# Antibody swaps against a bacterial GIY-YIG domain-containing protein

Target, a bacterial GIY-YIG domain-containing protein: MYYVYILQSEKDKSRYIGATADLQKRVKQHNGHGTKSTKLKTPYILLWYCTFVEKEKAYAFEKYLKSSSGYAFTKKRLI

Starting Fv, numbered sequentially along each chain: VH: EVQLVQSGAEVKKPGASVKVSCKASGYTFTKHNIHWVRQAPGQGLEWIGGIVPGIGLAFYRRKFQGRVTMTADTSTSTVYMELSSLRSEDTAVYYCARWDQFEQYYHYWGQGTLVTVSS VL: DVQVTQSPSSLSASVGDRVTITCRSSESVTTSYGVNLLSWYLHKPGKAPQLLIYEASNRASGVPDRFSGSGSGTDFTLTISSLQPEDFATYYCQQTRSAPFTFGQGTKVEIK

Backbone model:
């Protein structure tokens, strides 16, 4: 099971798009695993996610959401 | 029929913890996030945070970070919210609600759980 | 955080009156494609909140036609065209454009 997700930093309101096989672990890394950049922006709020059975489809969708076409989609329907 | 049924009212002393349950039925439990909202007496509604039930991923409003814990049990289709280090200002009705991430609203709500914190 | 302020905080009205409640956010809650991420809820003591309006102007399923919503950007309005006895309640707007998902302070509609 693979996840594509959108987070928002509650501190600076910046949004992060990612993909992972383990969403809970990845969000814990964003919220508390000691990097200066991620620690300064905590907490992160999950705005949206979806699931894929196939890894390649998840990472293709992540790449799409990060593209200019995917950005328009996220601004229209997701955030 | 979608239903969210919460545990009963609680009376607690300052400094204690409370754990409120929210049992879901009538839909696939893991397909929707559950958010928590509270209302203190004479006050408005306040968003607390939410949880992704299938993986137990919780996220909290900064104000509650460090005092609130949300968990989920997929075998019983139940979400829990635990609030620790209770203060008198935590006296409120606590609601669970099913989040619709596409339409961005709460159509289905639990009946509410009154938590009273008194000395 | 996006601050959401309702006006008035309370009002008294009679059955049959037209009621207007405004909601103002500290920053735009409209997406770049014109989607207004603002909802209206009705709340009565001892009951769960009830969704009335989503995306500023769409009535939720089962909500009577007397309820309507309008607005965009930072300014939104809920209108009840002819107040009924069951409409005496507190009304809340909520923005969901940016976390945390903040509610207005509420508008209590009371019988005159």

Every structure and binding outcome here is predicted rather than measured.

## VL CDR3 and VH CDR3 at the target's strands

Candidate 1, VL A99→S, gives a large predicted loss. The alanine rests against target I45 and makes backbone hydrogen bonds with target Q8 and K13. The serine variant cannot be placed reliably, so a poor fit for its hydroxyl beside the isoleucine is only an inference.

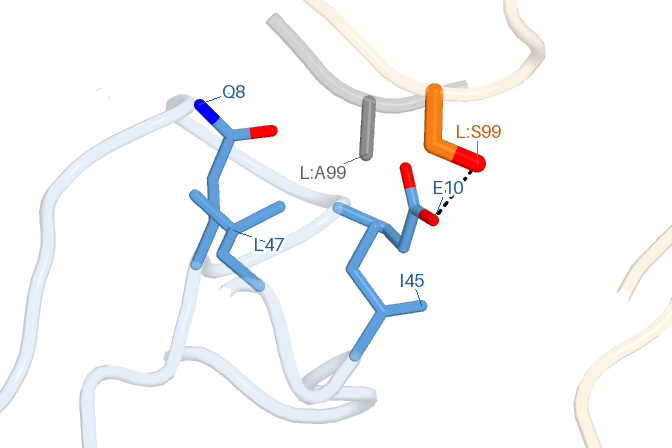
VL A99→S with target Q8, E10, I45 and L47, showing the old side chain in gray, the new in orange and the target in blue. These views use one predicted model apiece and draw its polar contacts as dashes; the discussion ignores those that don't recur across predictions.

Candidate 2, VL P100→N, underperforms the starting design in silico. The proline lies against target E10, and the variant's binding position is uncertain. The ring may help hold this loop in shape.

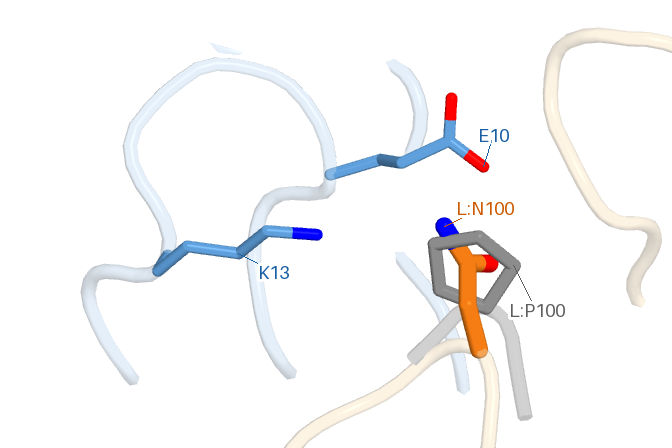
VL P100→N with target E10 and K13.

Candidate 3, VH Q101→W / VL T31→E, comes out far behind in the prediction. VH Q101 leans on target W48 and hydrogen-bonds to the backbone of target Y49, while VL T31 touches target K75. Tryptophan may be unable to keep that bond, but no dependable complex emerges, and either swap could be responsible.

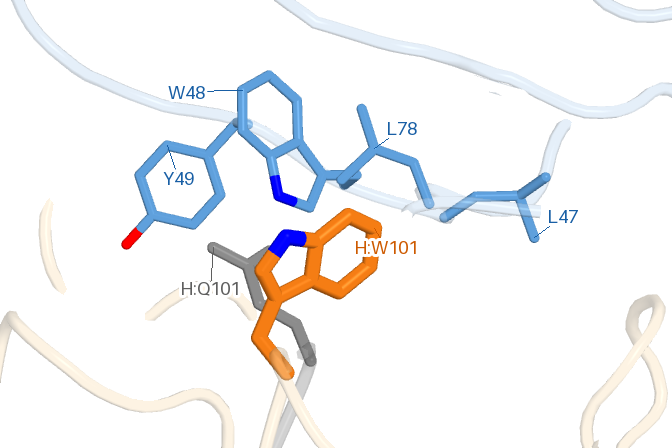
VH Q101→W overlaid on the earlier design's pose, with target L47, W48, Y49 and L78.

For candidate 4, VH F59→V / VH Q101→F, the predicted effect is strongly negative. VH F59 covers target I45 and L46, a hydrophobic patch that valine would probably cover less well. Phenylalanine at VH 101 also lacks the amide that could bond to the target's strand. The model settles on no clear arrangement, and the starting sequence remains the working design.

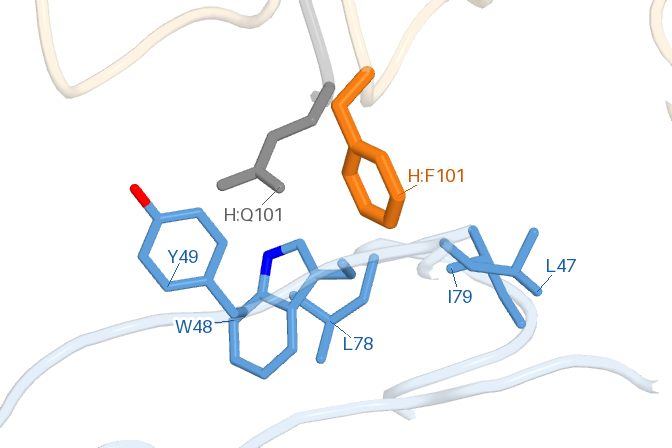
VH Q101→F with target L47, W48, Y49, L78 and I79.

## The target's C-terminal end and its Q8–R15 segment

Candidate 5, VH Q104→R / VL L37→F / VL S98→N, yields a predicted gain. VH R104 hydrogen-bonds to the backbone of target L78, a residue the glutamine only grazes. VL F37 just reaches target R77 and I79, where leucine has no stable contact. VL N98 keeps serine's bond to target Q8, adds one to target R15, and lies against target Q8 and K13.

Elsewhere, the salt bridge to target K13 passes from VL D1 to VL E27, and VL E55 pairs with target R77, although VH I55 leaves target Y3 and VL A99 loses its bond to target K13. Longer reach plausibly helps, but no one swap can take the credit. All three enter the working design.

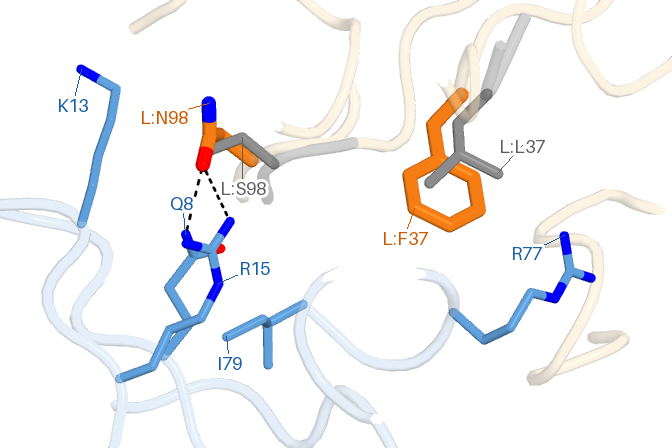
VL S98→N / VL L37→F with target Q8, K13, R15, R77 and I79.

Candidate 6, VH Q101→L / VL T31→Q / VL Y33→E, is less likely to bind than the working design, by the model. Leucine touches target W48 and Y49 but gives up the backbone bond. VL E33 retains target K76 while losing tyrosine's contacts with target A72 and K75, and the VL E55 salt bridge disappears. A new bond from VL Q31 to the backbone of target K76 apparently does not compensate.

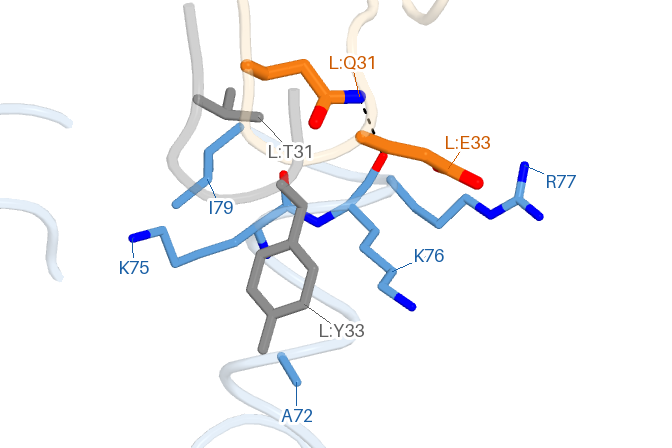
VL Y33→E / VL T31→Q with target A72, K75, K76, R77 and I79.

Candidate 7, VL R97→S / VL P100→G, comes out behind in the prediction. Serine removes a positive charge close to target R15, which looks helpful, and VH R61 gains a salt bridge to target E10. However, glycine keeps little of proline's contact with E10, VL N98 loses its bond to R15, and VL E55 parts from target R77. A looser loop may outweigh the relief from repulsion.

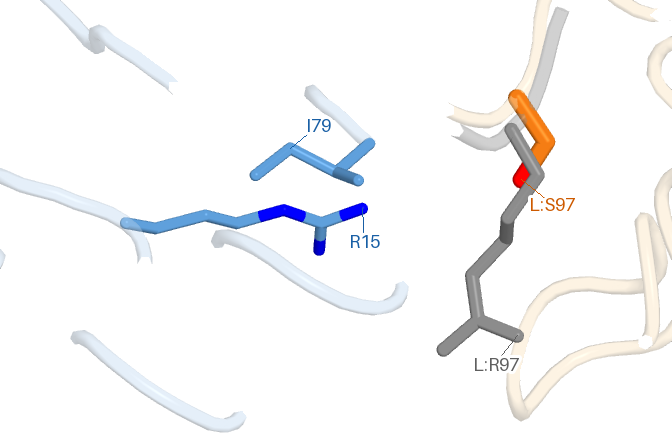
VL R97→S with target R15 and I79.

## VH CDR3 and VH CDR2

Candidate 8, VH H107→D, leaves the prediction about level and is not kept. Neither side chain holds a contact with the target. VH I55 gains contact with target Y3 and loses its backbone bond to target Q24, possibly an even trade.

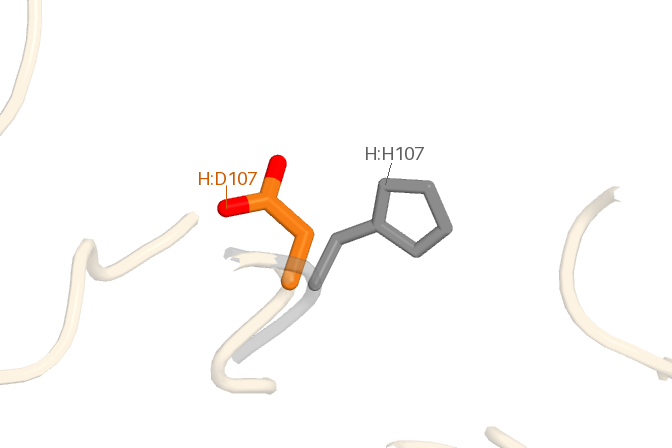
VH H107→D, with no target residue near enough to draw.

Candidate 9, VH L57→D / VH Q101→F / VL P100→W, underperforms by a wide margin in silico. VH L57 sits against helix residues L23, Q24 and V27 of the target, a largely nonpolar spot where burying a carboxylate should be costly. The other swaps remove the strand-bonding glutamine and the proline beside target E10. The variant has no reliable placement, and the causes cannot be separated.

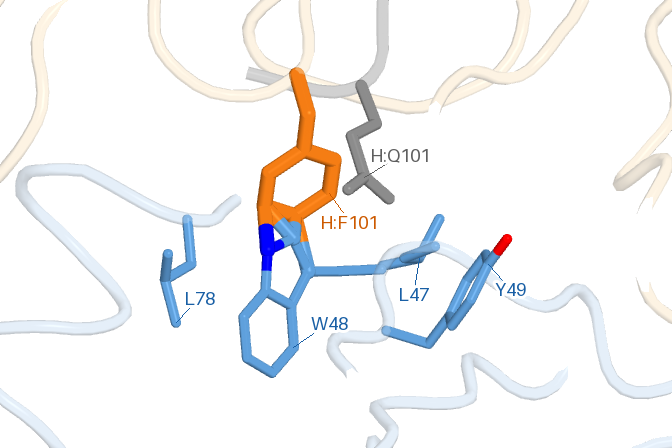
VH Q101→F with target L47, W48, Y49 and L78.

Candidate 10, VH G56→Y / VH E103→D / VL F101→T, brings a predicted loss. Tyrosine preserves glycine's backbone bond to target Q24 without adding contacts, and VH D103 turns a faint contact with target R77 into a salt bridge. Threonine, though, loses phenylalanine's hold on target L47. VH I55 also trades its Q24 bond for contact with target Y3, and target K13 pairs with VL D1 again instead of VL E27. Lost hydrophobic cover on L47 is one plausible cause.

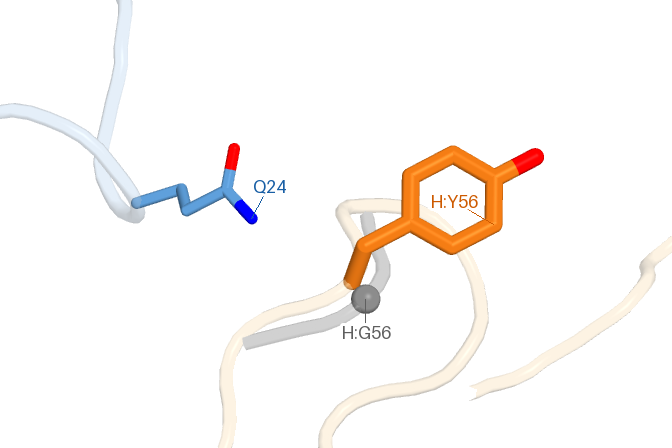
VH G56→Y with target Q24.

## The VL loops

Candidate 11, VL V35→R, outperforms the working design in silico. Valine rests against target K76, whereas arginine hydrogen-bonds to the backbone of target R77. Carbonyls left exposed at a helix's C-terminal end suit a positive donor, which may explain why arginine works among basic neighbours. VL F37 also settles onto target I79. The gain comes despite losing the VL E55 salt bridge, the VH I55 bond to target Q24, and VL Y33's contact with target A72. The swap is carried forward.

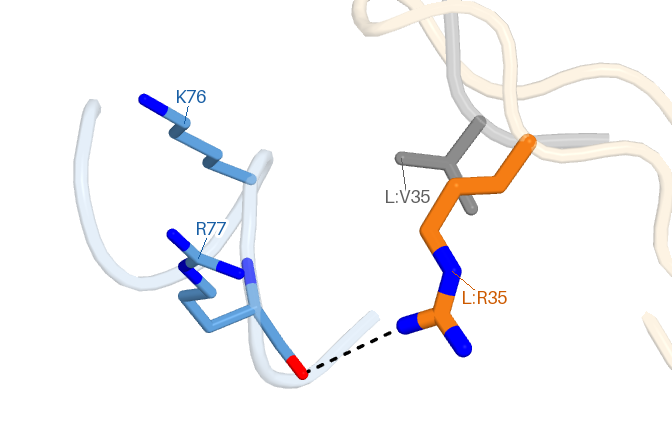
VL V35→R with target K76 and R77.

Candidate 12, VL A99→W, is much less likely to bind, by the model. Tryptophan still touches target I45, but the backbone bond to target Q8 goes. So do the contacts of VH W47, VH R62 and VL P100 with target I45, P43 and E10, respectively. Together with the serine result, this suggests a site that needs something both small and nonpolar.

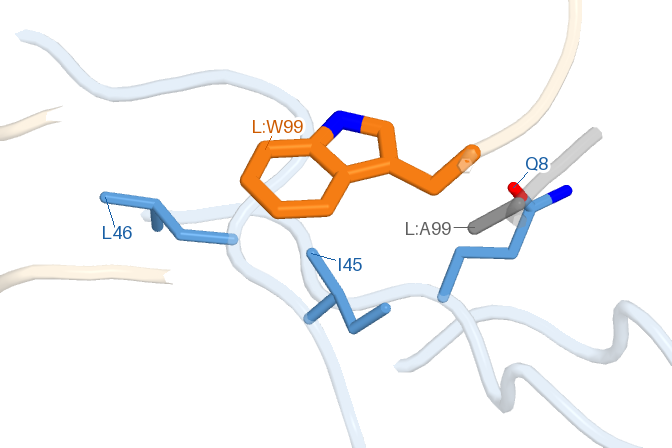
VL A99→W with target Q8, I45 and L46.

The predicted effect of candidate 13, VL A56→G, is roughly neutral. Neither residue engages the target consistently, and the working design keeps its alanine.

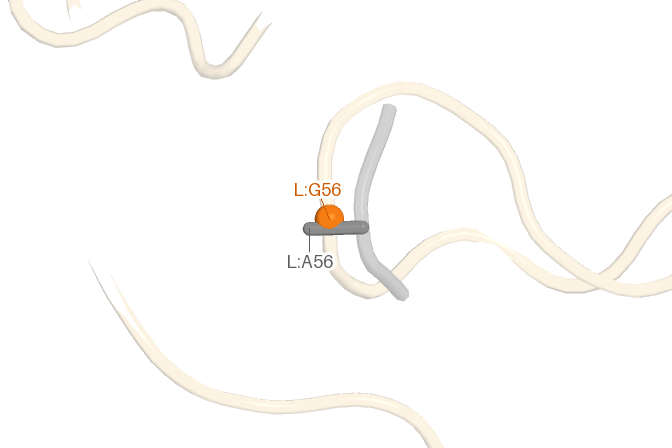
VL A56→G, with no target residue within drawing range.

## The target's helices and its L47–Y49 strand

Candidate 14, VH G56→D / VL T31→N, produces a large predicted gain. Threonine only brushes target K75 and I79, while asparagine hydrogen-bonds to both backbones and lies against K75. VH D56 keeps the backbone bond to target Q24, and VH I55 regains its own. VH F102 now meets target L78, and VH R104 bonds to the backbone of target L47. The asparagine offers the more visible explanation, but neither swap is tested alone. Both join the working design.

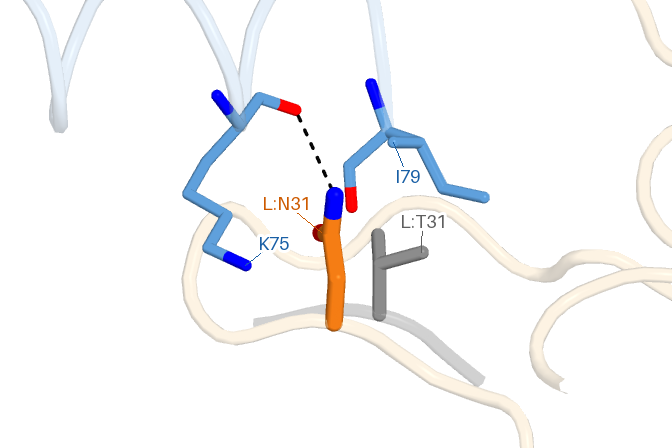
VL T31→N with target K75 and I79.

Candidate 15, VH F102→G / VH R104→F / VL R97→N, falls far behind in the prediction. Glycine gives up nearly all of the ring's contact with target W48 and L78. VH F104 stays against target I79 but cannot bond to the backbone of target L47, and VL R35 loses its bond to target R77. These losses seem to outweigh VL N97 exchanging a like-charge approach to target R15 for a backbone bond.

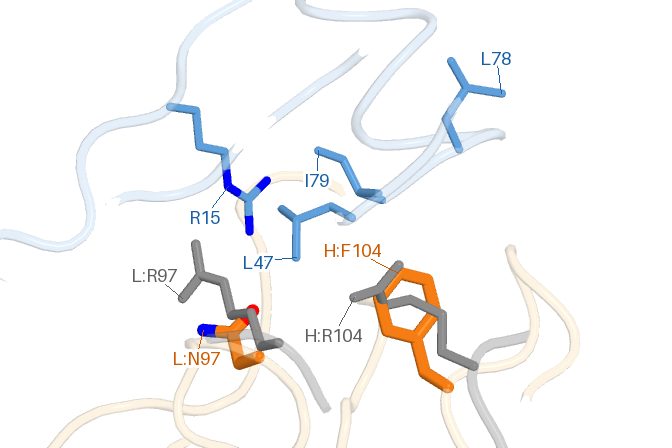
VH R104→F / VL R97→N with target R15, L47, L78 and I79.

Candidate 16, VH Q101→L / VL F37→I / VL N98→T, has a strongly negative predicted effect. Leucine again touches target W48 and Y49 without the backbone bond, isoleucine scarcely reaches target I79, and threonine keeps target K13 but loses target Q8. VL R35's bond to target R77 also goes. A new bond from VH N33 to target Y49 appears insufficient to offset these losses.

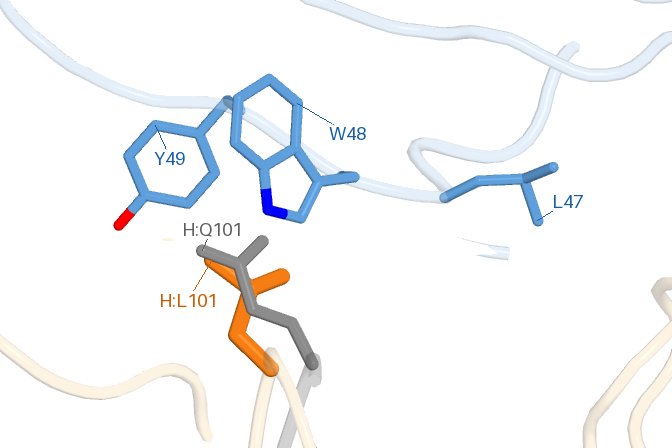
VH Q101→L with target L47, W48 and Y49.

## The whole interface

Candidate 14 is the best overall and comes out far ahead of the start in the prediction. It carries VH G56→D / VH Q104→R / VL T31→N / VL V35→R / VL L37→F / VL S98→N.

Final Fv: VH: EVQLVQSGAEVKKPGASVKVSCKASGYTFTKHNIHWVRQAPGQGLEWIGGIVPGIDLAFYRRKFQGRVTMTADTSTSTVYMELSSLRSEDTAVYYCARWDQFERYYHYWGQGTLVTVSS VL: DVQVTQSPSSLSASVGDRVTITCRSSESVTNSYGRNFLSWYLHKPGKAPQLLIYEASNRASGVPDRFSGSGSGTDFTLTISSLQPEDFATYYCQQTRNAPFTFGQGTKVEIK

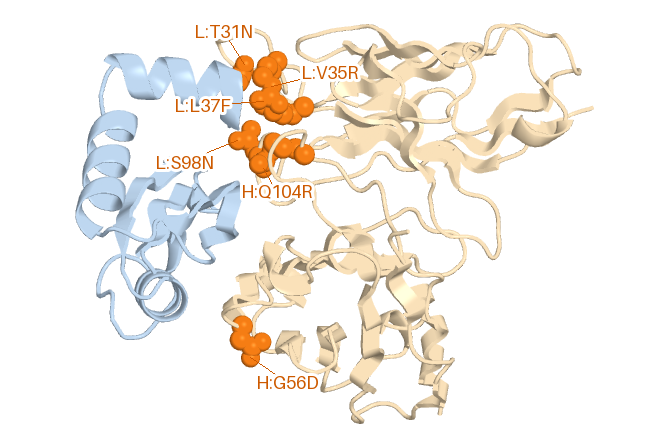
The final complex, with the target in pale blue, the binder in pale orange and side chains that differ from the start as orange spheres.

The predictions favor hydrophobic cover along the target's I45–Y49 strand, supplied by VH W47, V52, F59 and F102 and by VL F101, with VH I55 and L57 against the helix around target L23. Beside target I45 and E10, they favor a small nonpolar residue at VL 99 and proline at VL 100. Glutamine, with its bond to the strand backbone, appears preferable at VH 101: every candidate with a hydrophobic replacement underperforms, though each also carries other swaps.

Around this core, they favor side chains that donate hydrogen bonds: VL N31 and R35 to the backbone of target K75–I79, VH R104 to the backbone of target L47, and VL N98 to target Q8. Aromatic VL Y33 and F37 cover the target's C-terminal end. Among the retained swaps, only VL V35→R shows its benefit in isolation.

The predictions argue against bulk or polarity at VL 99 and, less directly, against shrinking the contacting aromatics or replacing backbone-bonding side chains with hydrophobic ones. Charge matching alone is a poor guide here, since candidates that add a salt bridge or remove a repulsion can still fall behind when they give up close packing.